Binder edits against the inscuteable homolog of Megalobrama amblycephala

Target, protein inscuteable homolog (possibly a single domain): MACEILLQLNAVHILLQACRDRQRVDTPYSKDQVVTILANLSVLEQCTADVLEEKGIEQLLVLLNEKPSSSSPSEGAACERVQQKAAVTLARLSRDPLVAQTAIQLRAVPRLIELCRSPAERNNSDSVLVACLAALRRLEAECPDSIGPADHQQLIKPRLVDSFLLCSNMEESFV

Starting minibinder: MEEFINMFNLLMPLVKLLFGPGDPKVKKVEEKFDSLVAEKGTPTKEEMKELMKENLEIIEESSN

Backbone model:
């Protein structure tokens, strides 16, 4: 109900435009607030359409790359939250085949695999790892040839049952 | 009503991060909410909708 009103007030456009310009949404803290609101809105089907129209998949992939510029623990934690919420939001939206196809065309799969394999790229976060695995599983379900055999064997196949349970919880959760 | 307050509490930190808590528009929205709570305990849905719209207008201004 409140999320429906935010969508009617053009929140997706407004939030994504604010991120795109980067004049004011330029810290991990402000990015965390934007992606938190988007994650809450992503429960609604209309959010998917608005995200596609506003190049929101591109912005989610940019947010997946959020890294701290300092050794501040609060900055590191905020970057972790941004990455995790971006991956969760992408996974949730990718239940729509056009979202999944768009993400694959934008090379989301190589980036998600890199995050899974390189702890430094995900701020040493296991929660980002789990979210990235959920996103990969969803993308493969929509586009079966998107993940190569070696990556499938290592990242998808060992956790198929557990990943289903984790993906279901993440898809139902608000951050 | 809880849902409206939860969304408002996501928007207010964002506008404060973007403009600062001392920005006149940010203060006006927060003070309007605080006044409504002090006067009647719970704002109406229409009042909450207007508060959220005001927050979105502030955010939209950051892009122009």
């Amino acid at each position: 109900m409140a999320c429906e009103i935010l969508l009617q007030l053009n929140a997706v456009h407004i939030l994504l435009q604010a991120c795109r310009d980067r004049q004011r949404v330029d810290t991990p803290y402000s990015k965390d607030q934007v992606v938190t609101i988007l994650a809450n809105l992503s429960v609604l089907e209309q959010c998917t359409a608005d995200v596609l129209e506003e190049k929101g998949i591109e912005q989610l992939l940019v947010l997946l790359n959020e890294k701290p510029s300092s050794s501040s623990p609060s900055e590191g934690a905020a970057c972790e939250r941004v990455q995790q919420k971006a991956a969760v939001t992408l996974a949730r939206l990718s239940r729509d085949p056009l979202v999944a196809q768009t993400a694959i065309q934008l090379r989301a799969v190589p980036r998600l695999i890199e995050l899974c394999r390189s702890p430094a790229e995900r701020n040493n976060s296991d929660s980002v790892l789990v979210a990235c695995l959920a996103a990969l599983r969803r993308l493969e379900a929509e586009c079966p040839d998107s993940i190569g055999p070696a990556d499938h064997q290592q990242l998808i196949k060992p956790r198929l049952v557990d990943s289903f349970l984790l993906c279901s919880n993440m898809e139902e959760s608000f951050v | 009503m809880e849902e409206f307050i939860n969304m408002f509490n996501l928007l207010m930190p964002l506008v404060k991060l973007l403009f600062g808590p001392g920005d006149p528009k940010v203060k006006k929205v927060e003070e309007k909410f605080d006044s409504l709570v002090a006067e009647k305990g719970t704002p109406t849905k229409e009042e909450m909708k207007e508060l959220m719209k005001e927050n979105l207008e502030i955010i939209e201004e950051s892009s122009n």

Nothing was measured here; every structure and outcome came from a computational prediction.

1. The first mutant changed two binder residues, through Leu10Met and Leu56Gln. Leu10 had touched target Thr36 and Ile37, with a backbone hydrogen bond to Gln33, while Leu56 had covered target Leu6, Leu9, Ala11 and Ile14. Once both edits were in, predicted affinity was far lower than for the parent sequence, the best design so far. No reliable complex emerged, perhaps because polar glutamine suited that greasy patch poorly.

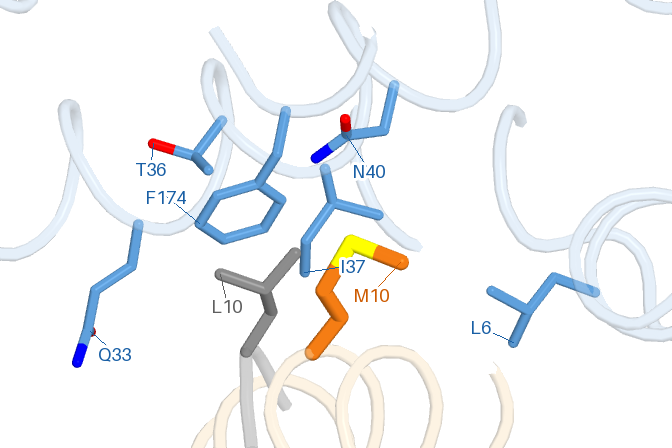
Leu10Met near target Gln33, Thr36 and Ile37, with the old side chain gray, the new one orange and target residues blue. These views use one predicted model apiece and draw its polar contacts as dashes; the text goes by what most predictions agree on, which may be fewer bonds.

2. Here Glu3Trp and Ile59Val were examined. Glu3 had hydrogen-bonded to the backbone of target Met1 and Ala2, and Ile59 had rested on target Ile14. Predicted binding was greatly diminished, and the binder's position became uncertain. Tryptophan cannot accept hydrogen bonds as a carboxylate does, and valine has less reach, so either could have contributed.

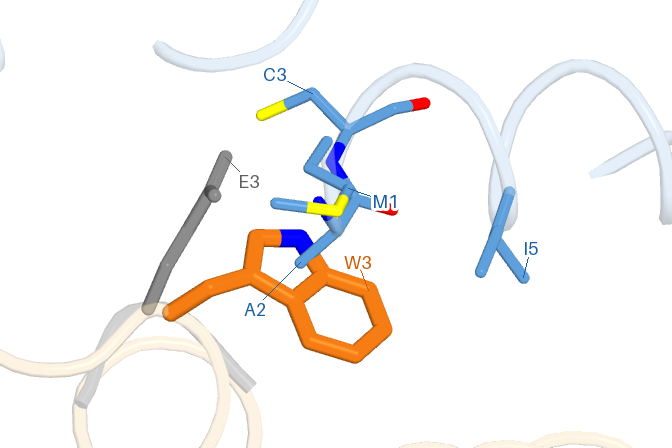
Glu3Trp, overlaid on the parent's pose, near target Met1, Ala2 and Cys3.

3. Leu14Ala and Met52Ala replaced a leucine lying against target Ser30, Gln33 and Val34 and a methionine touching target Leu6. With these edits, the binder's modelled hold loosened sharply. No dependable arrangement was found; two methyl groups probably left too much space unfilled.

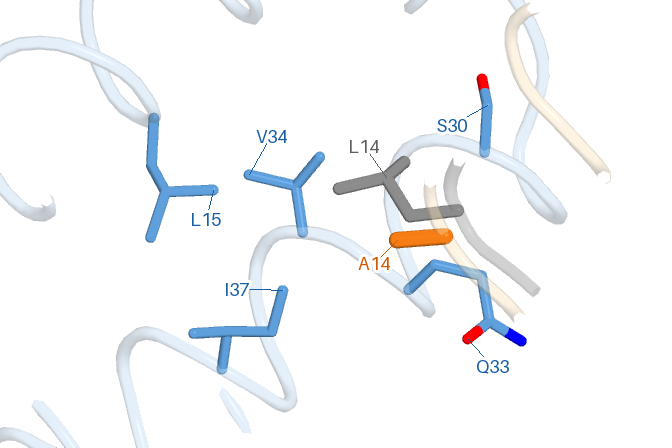
Leu14Ala beside target Ser30, Gln33 and Val34.

4. Leu18Arg and Phe19Arg altered two neighbours of target Arg24. Leu18 had also touched target Val25 and made a backbone hydrogen bond to Arg24. Following these edits, the binder was expected to bind far less tightly. Arg18 hydrogen-bonded to the backbone of target Ala18 but sat close to the target's Arg24, and Arg19 made no lasting contact. Charge repulsion and lost packing were likely causes.

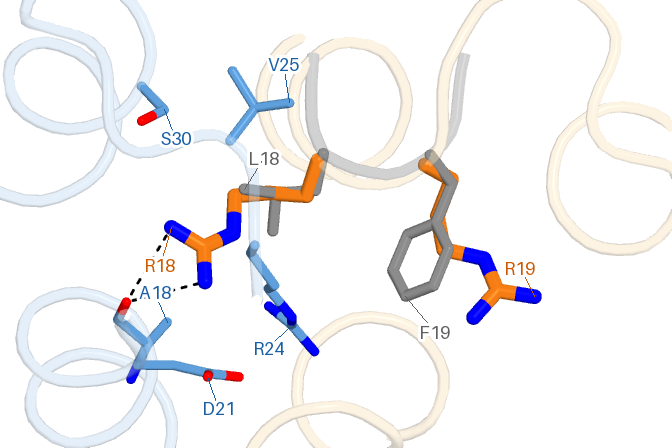
Leu18Arg and Phe19Arg near target Ala18, Arg24 and Val25.

5. Lys49Val and Ile59Lys changed residues that had leaned on target Ile5 and Ile14, respectively. Against the target, this form was predicted to perform far worse than the parent sequence. Its placement was unresolved. A charge facing target Ile14 may have been costly, as may the loss of Lys49's long carbon chain.

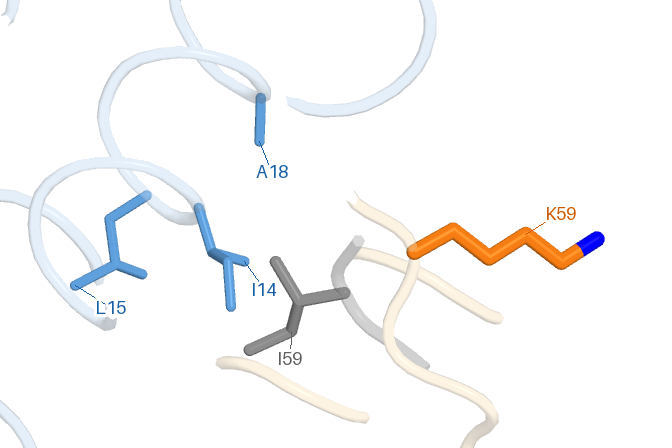
Ile59Lys, overlaid on the parent's pose, near target Ile14, Leu15 and Ala18.

6. Met7Glu and Leu18Val came next. Met7 had lain across target Ala2, Leu6 and Asn40, and Leu18 against target Arg24 and Val25. Once the pair was introduced, computed affinity fell steeply, with no trustworthy complex. Burying a carboxylate beside target Leu6 would be unfavourable, though shortening residue 18 may also have mattered.

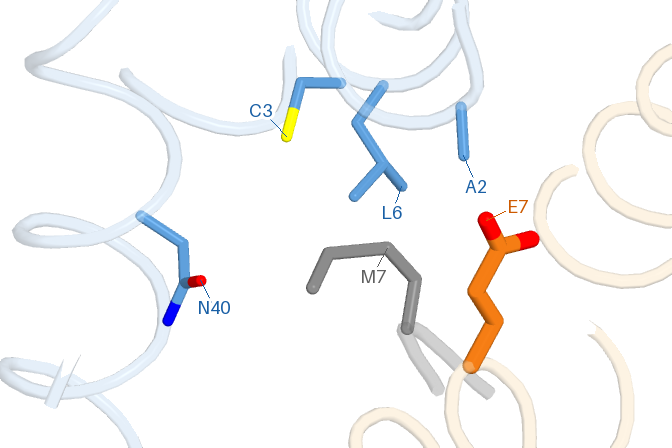
Met7Glu, overlaid on the parent's pose, near target Ala2, Leu6 and Asn40.

7. Here Asn6Met was examined alone, at a position with no consistent target contact. Predicted binding was enhanced, and this mutant became the parent sequence. Met6 reached target Ser173 and binder Met7 gained target Cys3, although Leu18 lost its backbone hydrogen bond to target Arg24. The longer nonpolar side chain may have extended the edge of the interface.

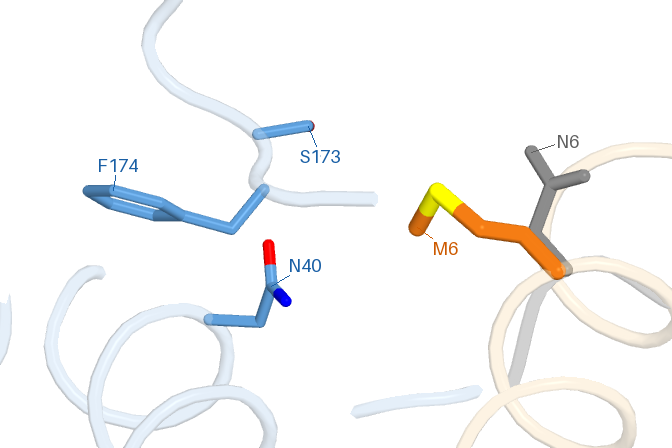
Asn6Met near target Asn40, Ser173 and Phe174.

8. Glu3Ala removed a carboxylate from a residue that now hydrogen-bonded to the backbone of target Met1, Ala2 and Cys3. With this edit, the predicted hold on the target loosened. Ala3 only grazed target Ala2, while binder Met7 lost target Cys3 and binder Pro13 lost target Gln33. The first turn of a helix has unpaired backbone NH groups, so the acid had probably been capping the target's helix.

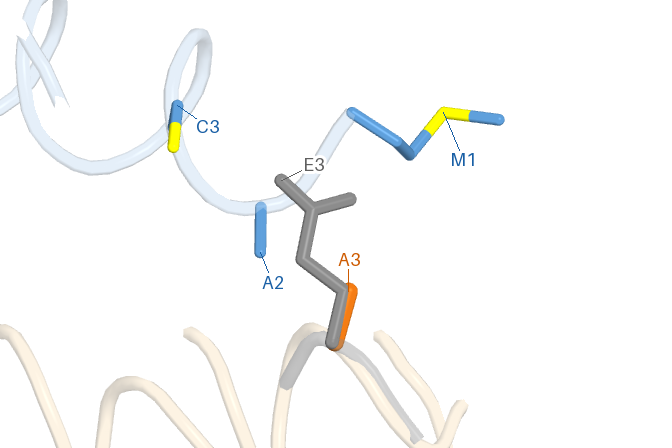
Glu3Ala beside target Met1, Ala2 and Cys3.

9. Phe4Pro and Leu56Met were paired. Phe4 had covered target Met1, Ala2 and Ile5, and Leu56 target Leu6, Leu9, Ala11 and Ile14. Following these edits, the binder was predicted to bind less tightly. Met56 kept the leucine's partners, but Pro4 touched only Ala2. Binder Glu3 also lost its bond to target Cys3, and Leu11 its contact with target Ile37. This pointed toward the proline, though neither edit was tested alone.

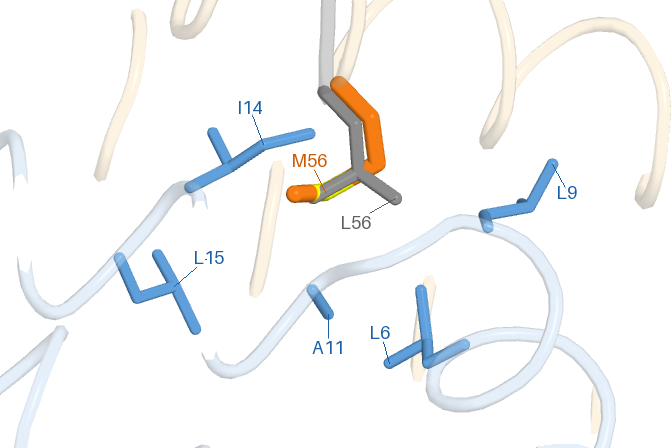
Leu56Met among target Leu6, Leu9, Ala11 and Ile14.

10. Phe4Met and Ile59Ser replaced the ring over target Met1, Ala2 and Ile5 and the side chain on target Ile14. In the prediction, this form performed far worse than the parent sequence and had no well-defined binding position. Both edits reduced nonpolar bulk, plausibly weakening the two ends of the interface together.

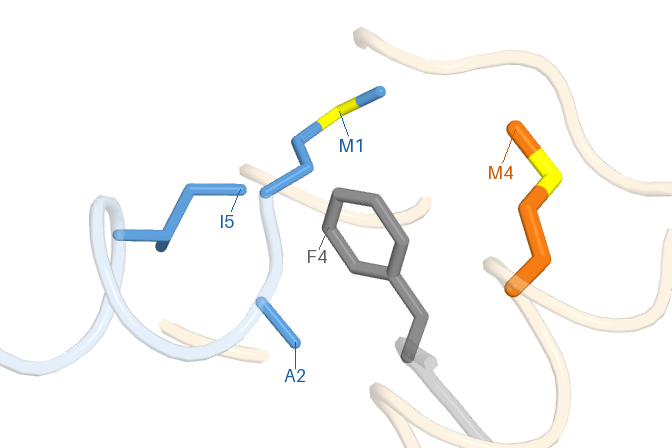
Phe4Met near target Met1, Ala2 and Ile5.

11. Glu3Ile and Ser63Asp changed the residue bonded to the target's first helical turn and a serine touching target Gln17. Once they were in the sequence, expected affinity was much lower, and the complex could not be modelled reliably. Isoleucine, like alanine, cannot cap a helix, but the aspartate's share in the loss remained unknown.

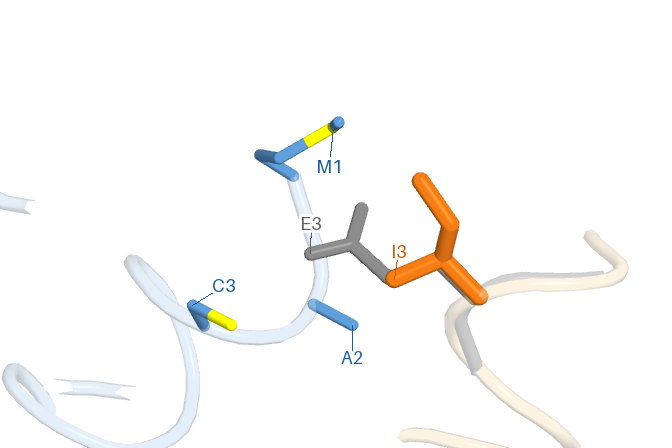
Glu3Ile beside target Met1, Ala2 and Cys3.

12. Here Glu3Asp and Glu60Ala were examined. Glu3 had bonded to the backbone of target Met1, Ala2 and Cys3, and Glu60 had touched target Ile14. Modelled binding was enhanced, and both edits entered the parent sequence. Asp3 kept a hydrogen bond to target Ala2, and Ala60 still met Ile14. Binder Ile59 gained target Leu15, and Leu18 recovered its bond to target Arg24. Keeping the cap while removing a charge beside a nonpolar patch may explain the gain.

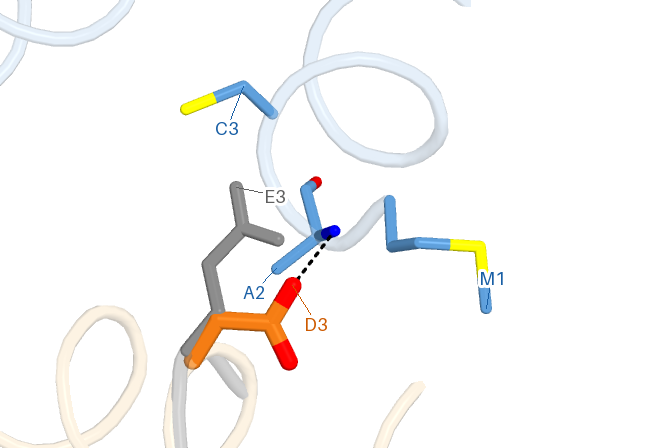
Glu3Asp beside target Met1, Ala2 and Cys3.

13. Phe4Gln and Leu17Gln replaced residues that had contacted target Met1, Ala2 and Ile5, and target Tyr29 and Ser30, respectively. With them, the computed hold loosened greatly. The glutamines kept all those partners except Met1. Binder Leu10 gained target Val175, but its backbone bond to target Gln33 vanished, as did Leu18's to target Arg24 and Ile59's contact with target Leu15. Polar amides probably made poor substitutes for hydrocarbon, even where they touched the same residues.

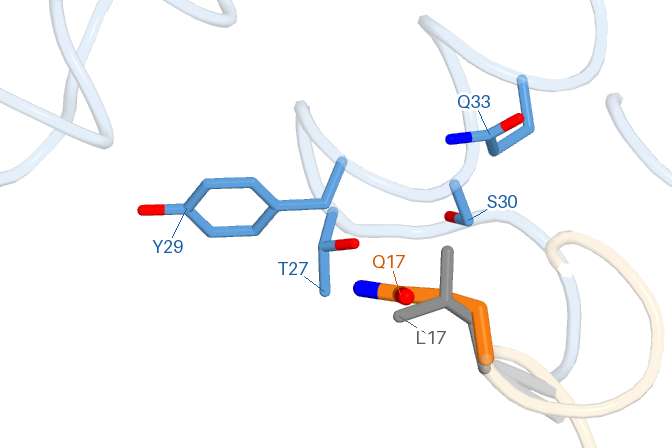
Leu17Gln near target Tyr29, Ser30 and Gln33.

14. Leu18Trp enlarged the residue lying against target Arg24 and Val25. Following this edit, the binder was predicted to bind about as tightly as the parent sequence, which was retained. Trp18 met target Ala18, Arg22, Ser30 and Val34, with hydrogen bonds to Arg22, Asp26 and Ser30. However, binder Phe19 and Ser62 lost target Arg24, and Ile59 lost target Leu15. The gains and losses apparently cancelled.

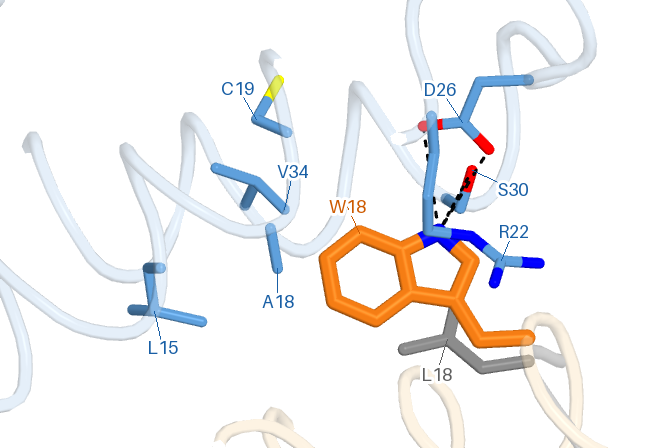
Leu18Trp among target Ala18, Arg22, Asp26, Ser30 and Val34.

15. Pro13Thr and Met52Phe changed residues that had earlier been seen against target Gln33 and Leu6, respectively. This form was predicted to outperform the parent sequence and replaced it. Thr13 touched target Gln33, and Phe52 spread over target Ala2, Ile5 and Leu6, while binder Ala60 lost target Ile14. The ring may have filled the site better, and removing proline may have steadied the binder's first helix; the two effects were not separated.

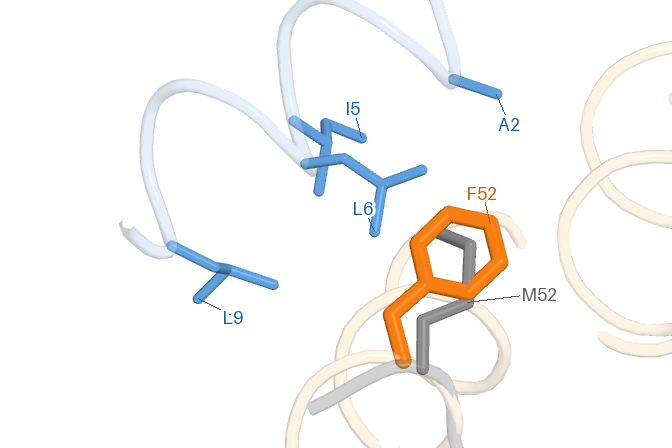
Met52Phe near target Ala2, Ile5, Leu6 and Leu9.

16. Leu56Trp and Ser62Asp altered the leucine on target Leu9, Ala11 and Ile14 and the serine on target Arg24. Once both were present, predicted affinity was far lower, and no convincing complex formed. Tryptophan may have been too large for this site, and any attraction between the aspartate and target Arg24 did not rescue the mutant.

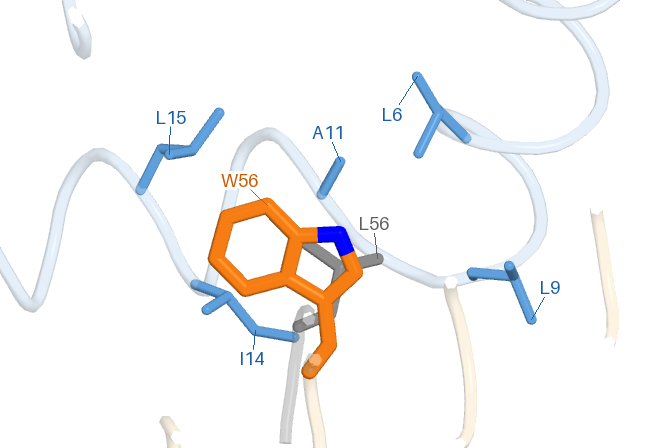
Leu56Trp, overlaid on the parent's pose, near target Leu9, Ala11 and Ile14.

17. Here Leu14Ile and Phe52Ile were examined. Leu14 had touched target Ser30, Gln33 and Val34, and Phe52 target Ala2, Ile5 and Leu6. Computed binding was diminished. Ile14 of the binder lost target Ser30, and Ile52 kept only Leu6. Binder Met7 and Leu10 also lost interactions, while Ala60 and Ser62 gained some. Both sites stayed nonpolar, so shape was the likely problem.

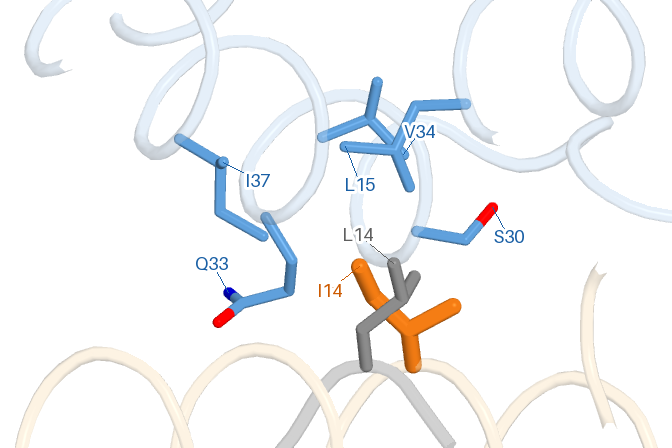
Leu14Ile beside target Ser30, Gln33 and Val34.

18. Leu11Arg and Lys49Asn replaced a leucine on target Ile37 and a lysine stretched along target Ile5 and Leu9. With these edits, the predicted hold loosened drastically, leaving the binder's placement in doubt. Arginine probably brought charge into a nonpolar contact, and asparagine may have been too short to replace lysine.

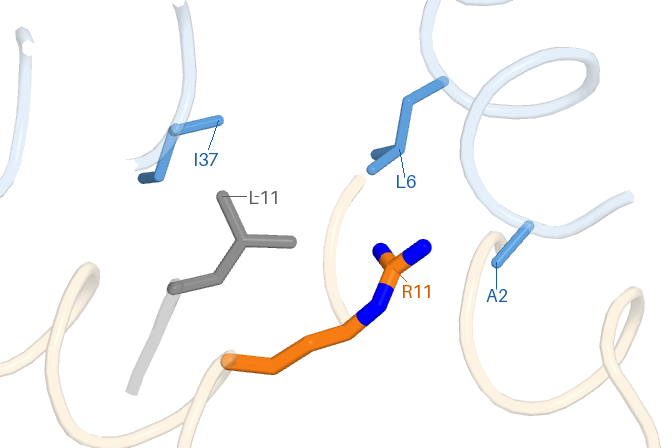
Leu11Arg, overlaid on the parent's pose, near target Ala2, Leu6 and Ile37.

The best design was mutant 15, carrying Glu3Asp, Asn6Met, Pro13Thr, Met52Phe and Glu60Ala. It was predicted to bind far better than the start, with a confidently modelled interface.

Its sequence: MEDFIMMFNLLMTLVKLLFGPGDPKVKKVEEKFDSLVAEKGTPTKEEMKELFKENLEIIAESSN

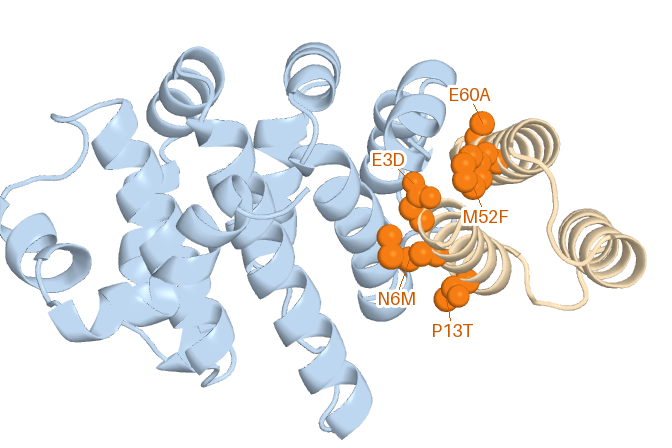
The final complex, with the target pale blue, the binder pale orange and the side chains changed from the start as orange spheres.

The predictions favoured a mainly nonpolar face built from the binder's first and third helices. In the first, Phe4 and Met7 covered the start of the target chain, and leucines 10, 11, 14 and 17 followed the target helix from Tyr29 to Ile37. In the third, Phe52, Leu56, Ile59 and the carbon chains of Lys49 and Lys53 covered target Ile5, Leu6, Leu9, Ile14 and Leu15. Binder position 18 accepted leucine or tryptophan. Methionine was favoured at position 6, although its target contact did not persist in the final model.

The clearest polar preference was an acid at binder position 3, facing the exposed backbone around target Ala2. The predictions disfavoured positive charge near target Arg24, polar or charged replacements on the nonpolar face, smaller side chains at positions 4, 14, 52 and 59, and possibly tryptophan at 56. Most of these lessons came from paired edits, so they were less certain than those from the single edits at positions 3, 6 and 18.